The target is the Cdk-activating kinase assembly factor MAT1 centre domain-containing protein from Eubacteriales.

Target sequence: MCLKQKGRETLQGNVIDSWEERLRLTLDHFRNENMADFRKNSEAYRRLVREEEEAYAKLDTLNLTEEQREIIEEAFEAQSAAEAEYATESYFCGIADCIRFLKYIEGPRGE

Starting antibody Fv, numbered sequentially along each chain: VH: EVQLVESGGGLVQPGGSLRLSCAASGFTFEYRTMNWVRQAPGKGLEWVGQIKKRADSFTTHYAESVKGRFTISRDDSKNSLYLQMNSLKTEDTAVYYCARDSVMPTTRLDYWGQGTTVTVSS VL: DIVMTQTPLSLSVTPGQPASISCKSSQSLVDYPEFNRLNWVLQKPGQSPQRLIYEASKRSSGVPDRFSGSGSGTDFTLKISRVEAEDVGVYYCMQVLDGGTFGQGTKLEIK

Predicted starting complex, target first:
């Protein structure tokens, strides 16, 4: 974790046990808003989303039981959860790197 | 086995408040977006709102008819979904269902609970 | 504010005969490039709702092949090739592009 913070609070009716969790959820919200334009306008991203949904739909061509389909869907969600965690951490690291770069360029006296 | 069990319904006067619960089992609750849907007596289905999973930052979305009066929340450690209903009106009288979203955006609302009844009358 | 309009609102069918239900949305439900964000839901008497069709045309697990969905954009149709007694109930279309909105419902009865 690039940043560490501490606190306790309820957020939107959900139990939030740390300042870090509150900050992470807030920054995730900003990231999602900032990335909305990218999701709408990136041809590469939209192509990949189409391919993902087409691949997922192929599960309907298999004779899966409800139990088997549930296991596969849980695997997809587990991967999605890991990717979301990575995206949150990457956003934090980007902010931290930007701050370090600004300090390096300006030097101790703000030149 | 996927199960969704609603509770907390009852009789309440207009202007009152009520909190509904939905207990989930048989799947990883934290991975799923959850919804509330209601049905007034003798009427059709009306989507009330949703709360996204942790991976989507618990974002909420509400139907206009309940915005500002109802609050959806979840506690992933208890596998529970909640609906806090405030400033209740007689028009809010309905059976309230919780429903789980599917993994992909094209396959939403794949499991529904049995419902809990809310009656708002004097 | 997506409005969903179903026709007819009531349908009485002799067993073994086909049935057709129309659903129109106030705006396109296509999400890039070809995914129609439309579900069909059945509520049998005394039961909770169940999903029949997703993505306008794909049957959920366990749904008989006499049910078929078609359409794209703003105009959608659910067809039952041969109505059976167990098919009685109220059929709803639902847009799932932005939050959710149900149509008014179509009550299917056996004549």
């Amino acid at each position: 974790m690039c940043l560490k913070q501490k606190g306790r609070e309820t957020l939107q009716g959900n139990v939030i046990d740390s300042w870090e969790e509150r900050l992470r959820l807030t920054l995730d919200h900003f990231r999602n808003e900032n990335m909305a334009d990218f999701r709408k306008n990136s041809e590469a991203y939209r192509r990949l989303v189409r391919e993902e949904e087409e691949a997922y739909a192929k599960l309907d061509t298999l004779n899966l039981t409800e139990e088997q389909r549930e296991i596969i869907e849980e695997a997809f969600e587990a991967q999605s959860a890991a990717e979301a965690e990575y995206a949150t951490e990457s956003y934090f690291c980007g902010i931290a790197d930007c701050i370090r770069f600004l300090k390096y360029i300006e030097g101790p006296r703000g030149e | 086995e996927v199960q969704l069990v609603e509770s907390g319904g009852g009789l309440v006067q207009p202007g009152g408040s009520l909190r509904l619960s939905c207990a989930a089992s048989g799947f990883t609750f934290e991975y799923r977006t959850m919804n509330w849907v209601r049905q007034a007596p003798g009427k059709g289905l009306e989507w009330v709102g949703q709360i996204k999973k942790r991976a989507d930052s618990f974002t909420t979305h509400y139907a206009e008819s309940v915005k500002g009066r109802f609050t959806i929340s979840r506690d992933d450690s208890k596998n529970s979904l909640y609906l806090q209903m405030n400033s209740l009106k007689t028009e809010d009288t309905a059976v309230y269902y919780c429903a789980r979203d599917s993994v992909m955006p094209t396959t939403r609302l794949d499991y529904w609970g049995q419902g809990t009844t809310v009656t708002v009358s004097s | 504010d997506i409005v969903m309009t179903q026709t007819p609102l009531s349908l009485s069918v002799t067993p073994g005969q086909p049935a057709s239900i129309s659903c129109k949305s106030s705006q396109s439900l296509v999400d890039y490039p070809e995914f129609n964000r439309l579900n069909w839901v059945l509520q049998k008497p005394g039961q909770s709702p169940q999903r029949l069709i997703y993505e306008a045309s794909k049957r959920s697990s366990g749904v008989p092949d006499r049910f078929s969905g078609s359409g794209s954009g703003t105009d959608f149709t659910l067809k039952i090739s041969r109505v059976e007694a167990e098919d009685v109930g109220v059929y709803y279309c639902m847009q799932v592009l932005d939050g959710g909105t149900f149509g008014q419902g179509t009550k299917l009865e056996i004549k």

All structures and shifts in binding described here are computed, not measured.

## Candidate 1: two VH loops

VH Y31 rests against target E77, A78 and A81, while VH S57 grazes target L25, D28, H29 and N32. What follows from VH Y31->N + VH S57->K?

Result: Predicted affinity is about the same, so the start remains the incumbent. VH N31 keeps only target E77, and VH K57 brushes target D28 and T88. The pose also shifts, further obscuring what either change contributes.

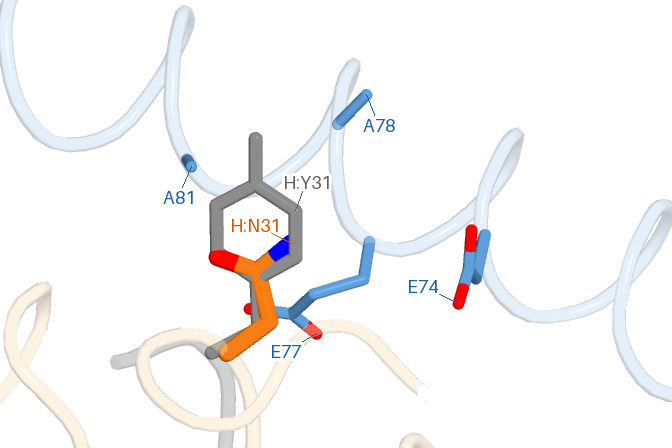
VH Y31->N beside target E77, A78 and A81, with the old side chain gray, the new one orange and target residues blue. Only one of the repeated predictions is pictured each time, with dashes for its possible hydrogen bonds; the discussion ignores those that don't recur across predictions.

## Candidate 2: charge in CDR-H1

Given that VH Y31 touches the acidic target E77 and two alanines, how does VH Y31->R fare?

Result: It scores level with the incumbent, which stays. The arginine lies against target E77 and A81. VH R32 gains a salt bridge to target E77 as VH K53 loses one, suggesting that charge pairs are merely reshuffled.

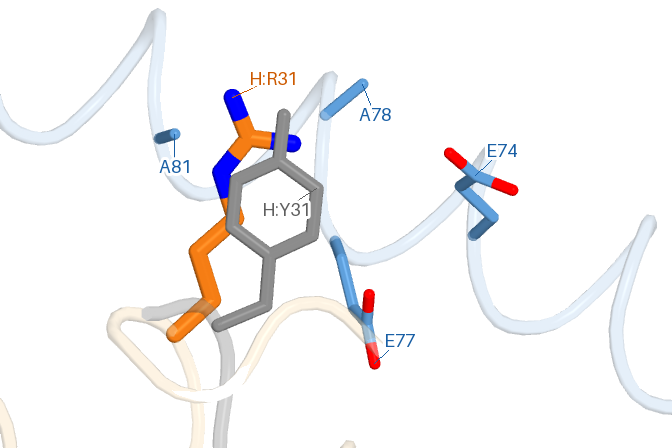
VH Y31->R near target E74, E77, A78 and A81.

## Candidate 3: a CDR-L1 ring

VH aside, what about VL F35->V, which replaces a ring lying against target E53?

Result: The candidate underperforms in silico and is set aside. No reliable pose emerges, so contacts cannot explain the drop, though valine may be too short to cover the same surface.

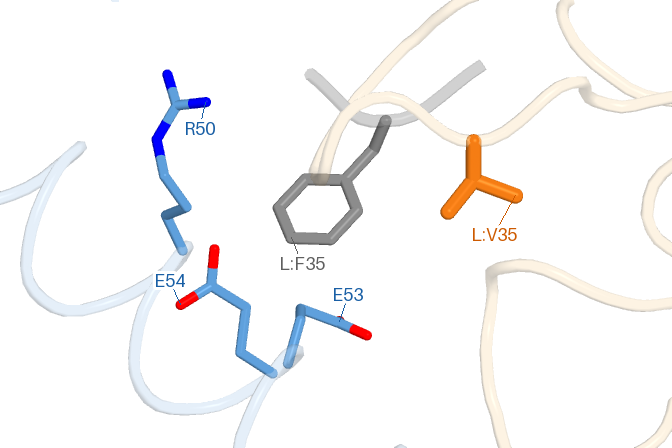
VL F35->V with target R50, E53 and E54.

## Candidate 4: the CDR-L2 edge

VL S61 only skims target E66. Does VL S61->N make a difference?

Result: The model sees little difference, and serine stays. Asparagine meets target R69, while VH Y111 loses its hydrogen bond to target E66, perhaps an even trade.

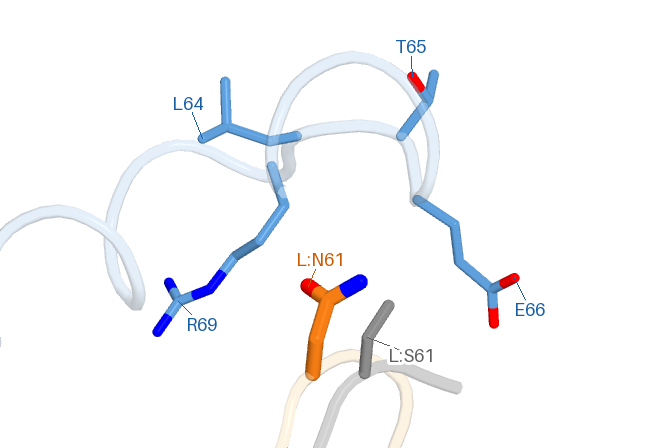
VL S61->N beside target E66 and R69.

## Candidate 5: a CDR-H2 hydroxyl

VH F58 sits against target L25. What does adding a hydroxyl through VH F58->Y do?

Result: Predicted affinity is higher, and this becomes the incumbent. Tyrosine retains target L25. Elsewhere, VH R54 gains a salt bridge to target E85, and VH V2 and VL Y54 settle against target E70 and D60, respectively. The benefit may therefore be indirect.

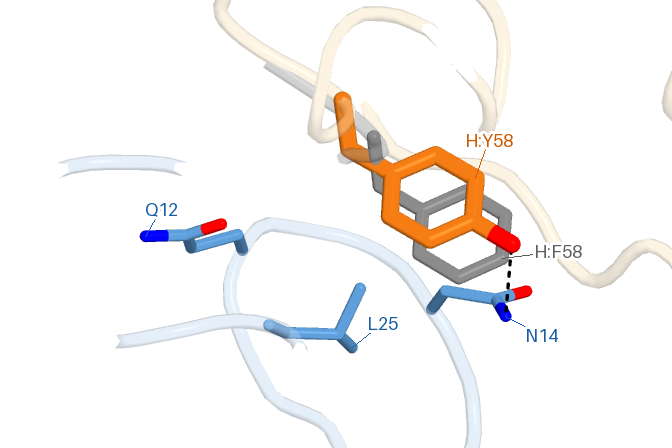
VH F58->Y with target Q12, N14 and L25.

## Candidate 6: charge in CDR-H3

VH V103 nestles among target Y56, E73, F76 and E77. How does this mix of rings and acids receive VH V103->R?

Result: The candidate roughly ties with the incumbent, and valine stays. A backbone hydrogen bond to target E73 replaces the packing. Arginine forms no salt bridge, which may be why its charge adds nothing.

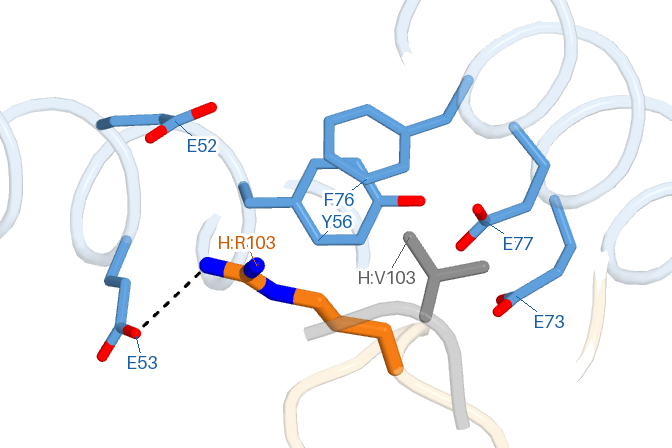
VH V103->R among target Y56, E73, F76 and E77.

## Candidate 7: both chains

VH M104 in CDR-H3 contacts target E52, E53, Y56 and F76, and VL P33 in CDR-L1 contacts target R50. What comes of VH M104->A + VL P33->Q?

Result: Predicted binding holds steady, and neither change is kept. Alanine retains only target Y56, while glutamine touches target V49 and R50, with a backbone hydrogen bond to the latter. A gain could be offsetting a loss, or both could be minor.

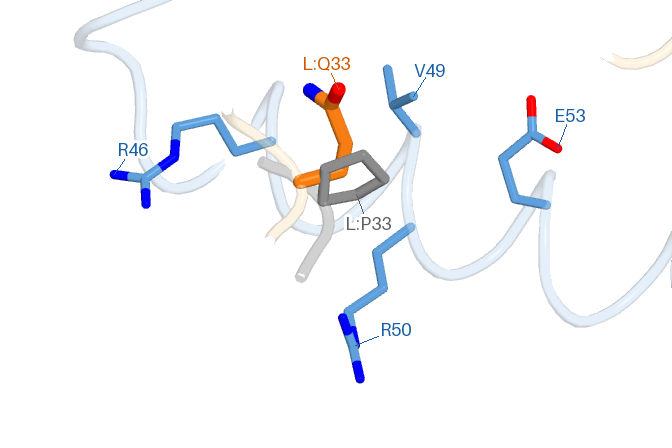
VL P33->Q near target V49 and R50.

## Candidate 8: an acid in CDR-L1

With VL P33 resting on the basic target R50, what should we expect from VL P33->D?

Result: It scores alongside the incumbent, so proline remains. Aspartate touches target V49 without pairing with R50. Proximity alone apparently does not secure a salt bridge.

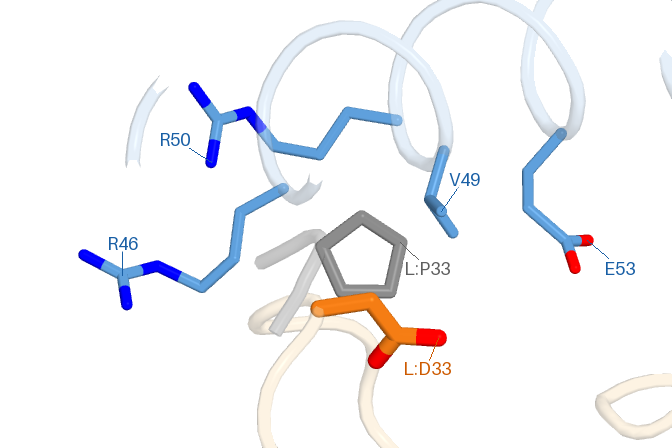
VL P33->D near target R46, V49 and R50.

## Candidate 9: the base of CDR-H2

VH I51 has no lasting contact with the target. Does the smaller, more polar side chain of VH I51->T matter?

Result: Predicted affinity hardly moves, and the incumbent stands. Threonine also makes no stable contact, which probably explains the indifference.

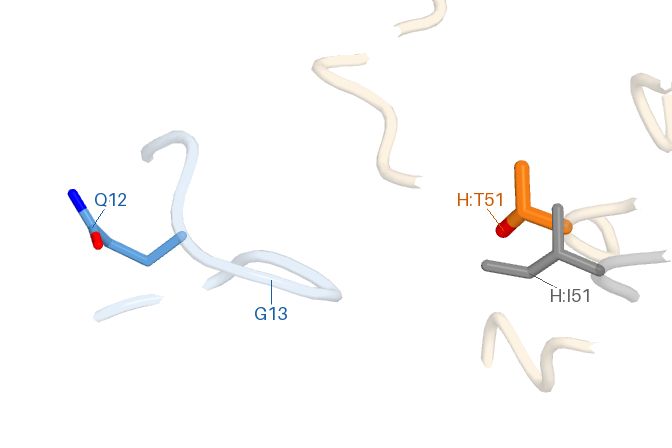
VH I51->T with target Q12 and G13.

## Candidate 10: two CDR-H3 positions

VH T107 lightly touches target Y56, and VH Y111 now only brushes target E66 and E70. Where does VH T107->Q + VH Y111->R land?

Result: It outperforms the incumbent in silico, and both changes carry forward. Glutamine packs against target Y56, and arginine forms a salt bridge with target E70. Either could help, and this comparison cannot divide the credit.

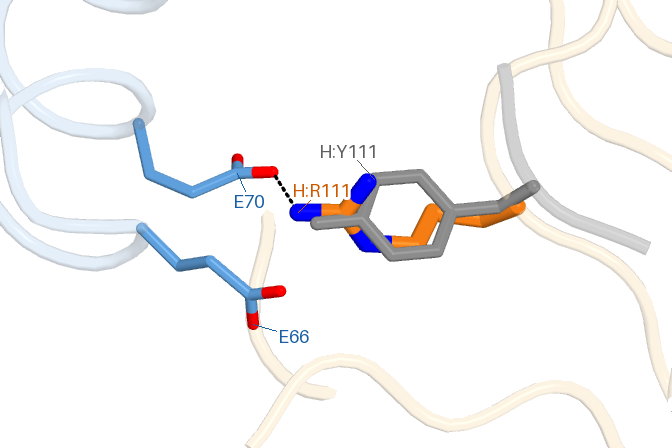
VH Y111->R beside target E66 and E70.

## Candidate 11: a reversal

VH R111 pairs with target E70. What happens under VH R111->Y, with VH Q107 left in place?

Result: This is a poorer predicted binder, so arginine stays. Tyrosine hydrogen-bonds to target E66, but the salt bridge disappears and VH D110 lies near the like-charged target E70. This isolates the arginine's value, which likely comes from countering the acidic patch.

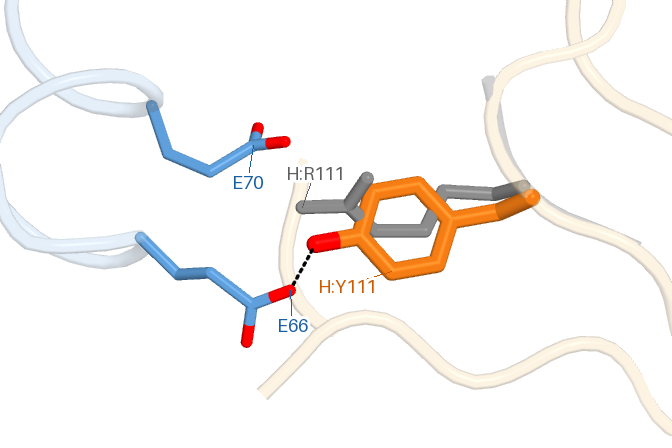
VH R111->Y beside target E66 and E70.

## Candidate 12: exchanging bases

VH R54 in CDR-H2 forms salt bridges with target E21 and E85. How does VH R54->K, which preserves the charge, compare?

Result: The two score about equally, and arginine is retained. Lysine holds no consistent target contact, so those bridges may contribute little, as is common for charge pairs exposed to water.

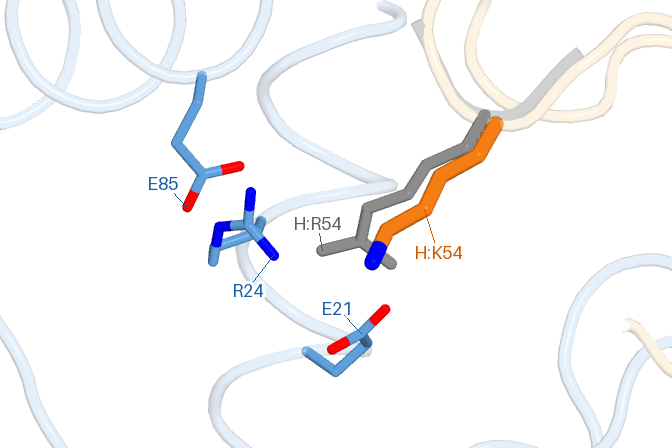
VH R54->K with target E21, R24 and E85.

## Candidate 13: proline in CDR-H3

VH V103 still lies among target Y56, E73, F76 and E77. What is the effect of VH V103->P?

Result: By the model, this candidate is more likely to bind, and it becomes the incumbent. Proline keeps the same partners, and VL E34 gains a salt bridge to target R46. Because proline restricts the backbone, it may hold the loop in a suitable shape while preserving the packing that arginine gives up.

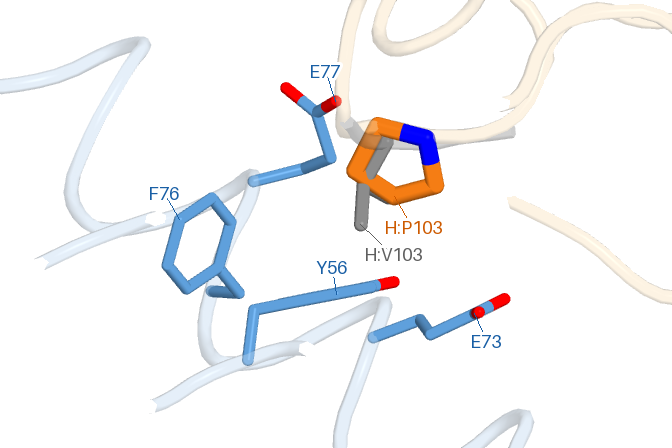
VH V103->P among target Y56, E73, F76 and E77.

## Candidate 14: CDR-H1 and CDR-H2

VH Y31 covers target E77, A78 and A81, whereas VH T59 has no regular target partner. What does VH Y31->G + VH T59->N bring?

Result: Predicted affinity is lower, and both changes are dropped. Glycine scarcely reaches target E77, while asparagine hydrogen-bonds to target H29. The bridge from VH R111 to target E70 is lost too. Reduced packing and a looser CDR-H1 are plausible causes, but neither change is tested alone.

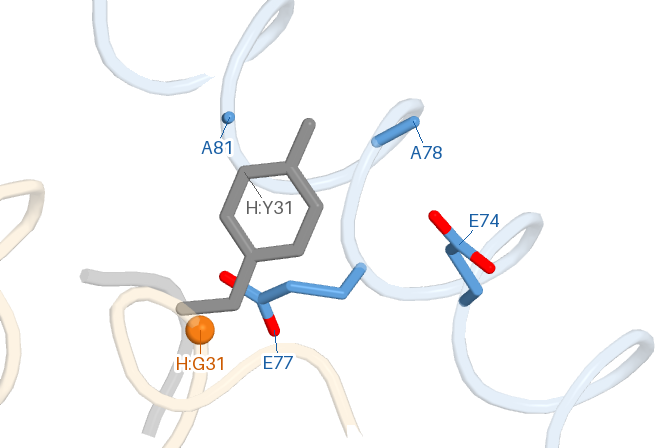
VH Y31->G near target E77, A78 and A81.

## Candidate 15: the CDR-H3 methionine

VH M104 now leans on target E53, Y56 and F76. How does a positive charge, VH M104->R, fare here?

Result: It performs on a par with the incumbent in silico, and methionine stays. Arginine bridges to target E52 and E53 and touches Y56. However, VH P103 loses target Y56 and F76, and VH Q107 loses target Y56, so lost packing may cancel the added attraction.

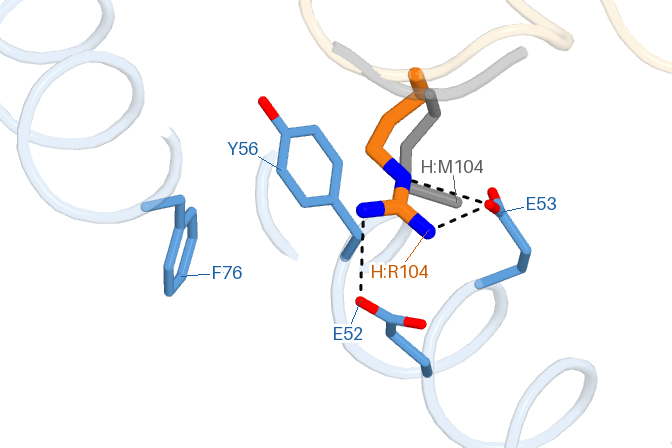
VH M104->R among target E52, E53, Y56 and F76.

## Candidate 16: an amide in CDR-H2

The ring of VH Y58 rests on target L25. What happens when VH Y58->N removes it?

Result: Predicted affinity is essentially unchanged, and the incumbent keeps tyrosine. Asparagine makes no persistent contact, so touching target L25 seems dispensable in this background. Local contacts do not explain tyrosine's earlier advantage over phenylalanine.

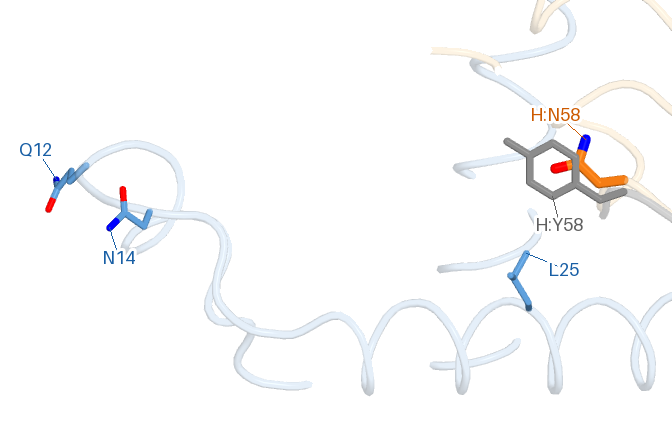
VH Y58->N with target Q12, N14 and L25.

## What does this target want?

The best design is candidate 13, which carries VH F58->Y + VH V103->P + VH T107->Q + VH Y111->R. It scores far above the start, and its modelled interface is moderately confident.

Its sequence: VH: EVQLVESGGGLVQPGGSLRLSCAASGFTFEYRTMNWVRQAPGKGLEWVGQIKKRADSYTTHYAESVKGRFTISRDDSKNSLYLQMNSLKTEDTAVYYCARDSPMPTQRLDRWGQGTTVTVSS VL: DIVMTQTPLSLSVTPGQPASISCKSSQSLVDYPEFNRLNWVLQKPGQSPQRLIYEASKRSSGVPDRFSGSGSGTDFTLKISRVEAEDVGVYYCMQVLDGGTFGQGTKLEIK

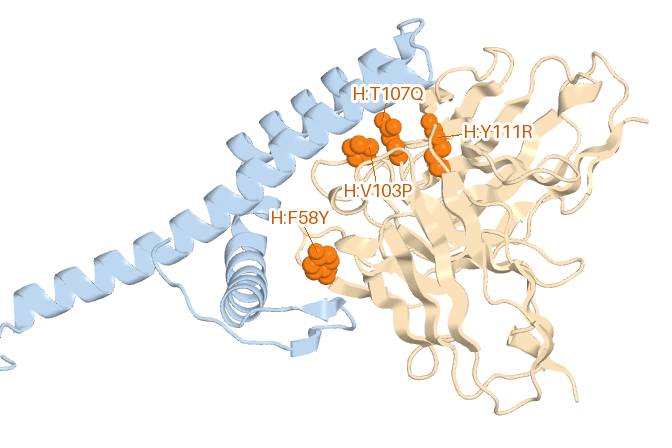
The whole complex, with the target pale blue, the binder pale orange and side chains that differ from the start as orange spheres.

The predictions favor positive side chains along the target's acidic helical face. The clearest case is arginine at VH 111, paired with target E66 and E70 in the best design. VH R32, K53 and R100 add bridges across target E70, E73 and E77, though none is varied here.

Around target Y56 and F76, the model favors close packing, with a compact, rigid proline at VH 103. VH M104 and Q107 join this patch, although the first tolerates replacement and the second has no separately established benefit. Phenylalanine is preferred to valine at VL 35, against target E53. At VH 31, tyrosine and arginine both reach target E77 and serve about equally. At VH 58, tyrosine scores above phenylalanine, yet a ring appears optional.

The predictions argue against shrinking VL F35 to valine, returning VH 111 to tyrosine, or combining glycine at VH 31 with asparagine at VH 59. They also give no reward for extra positive charge that displaces packing, even on so acidic a surface.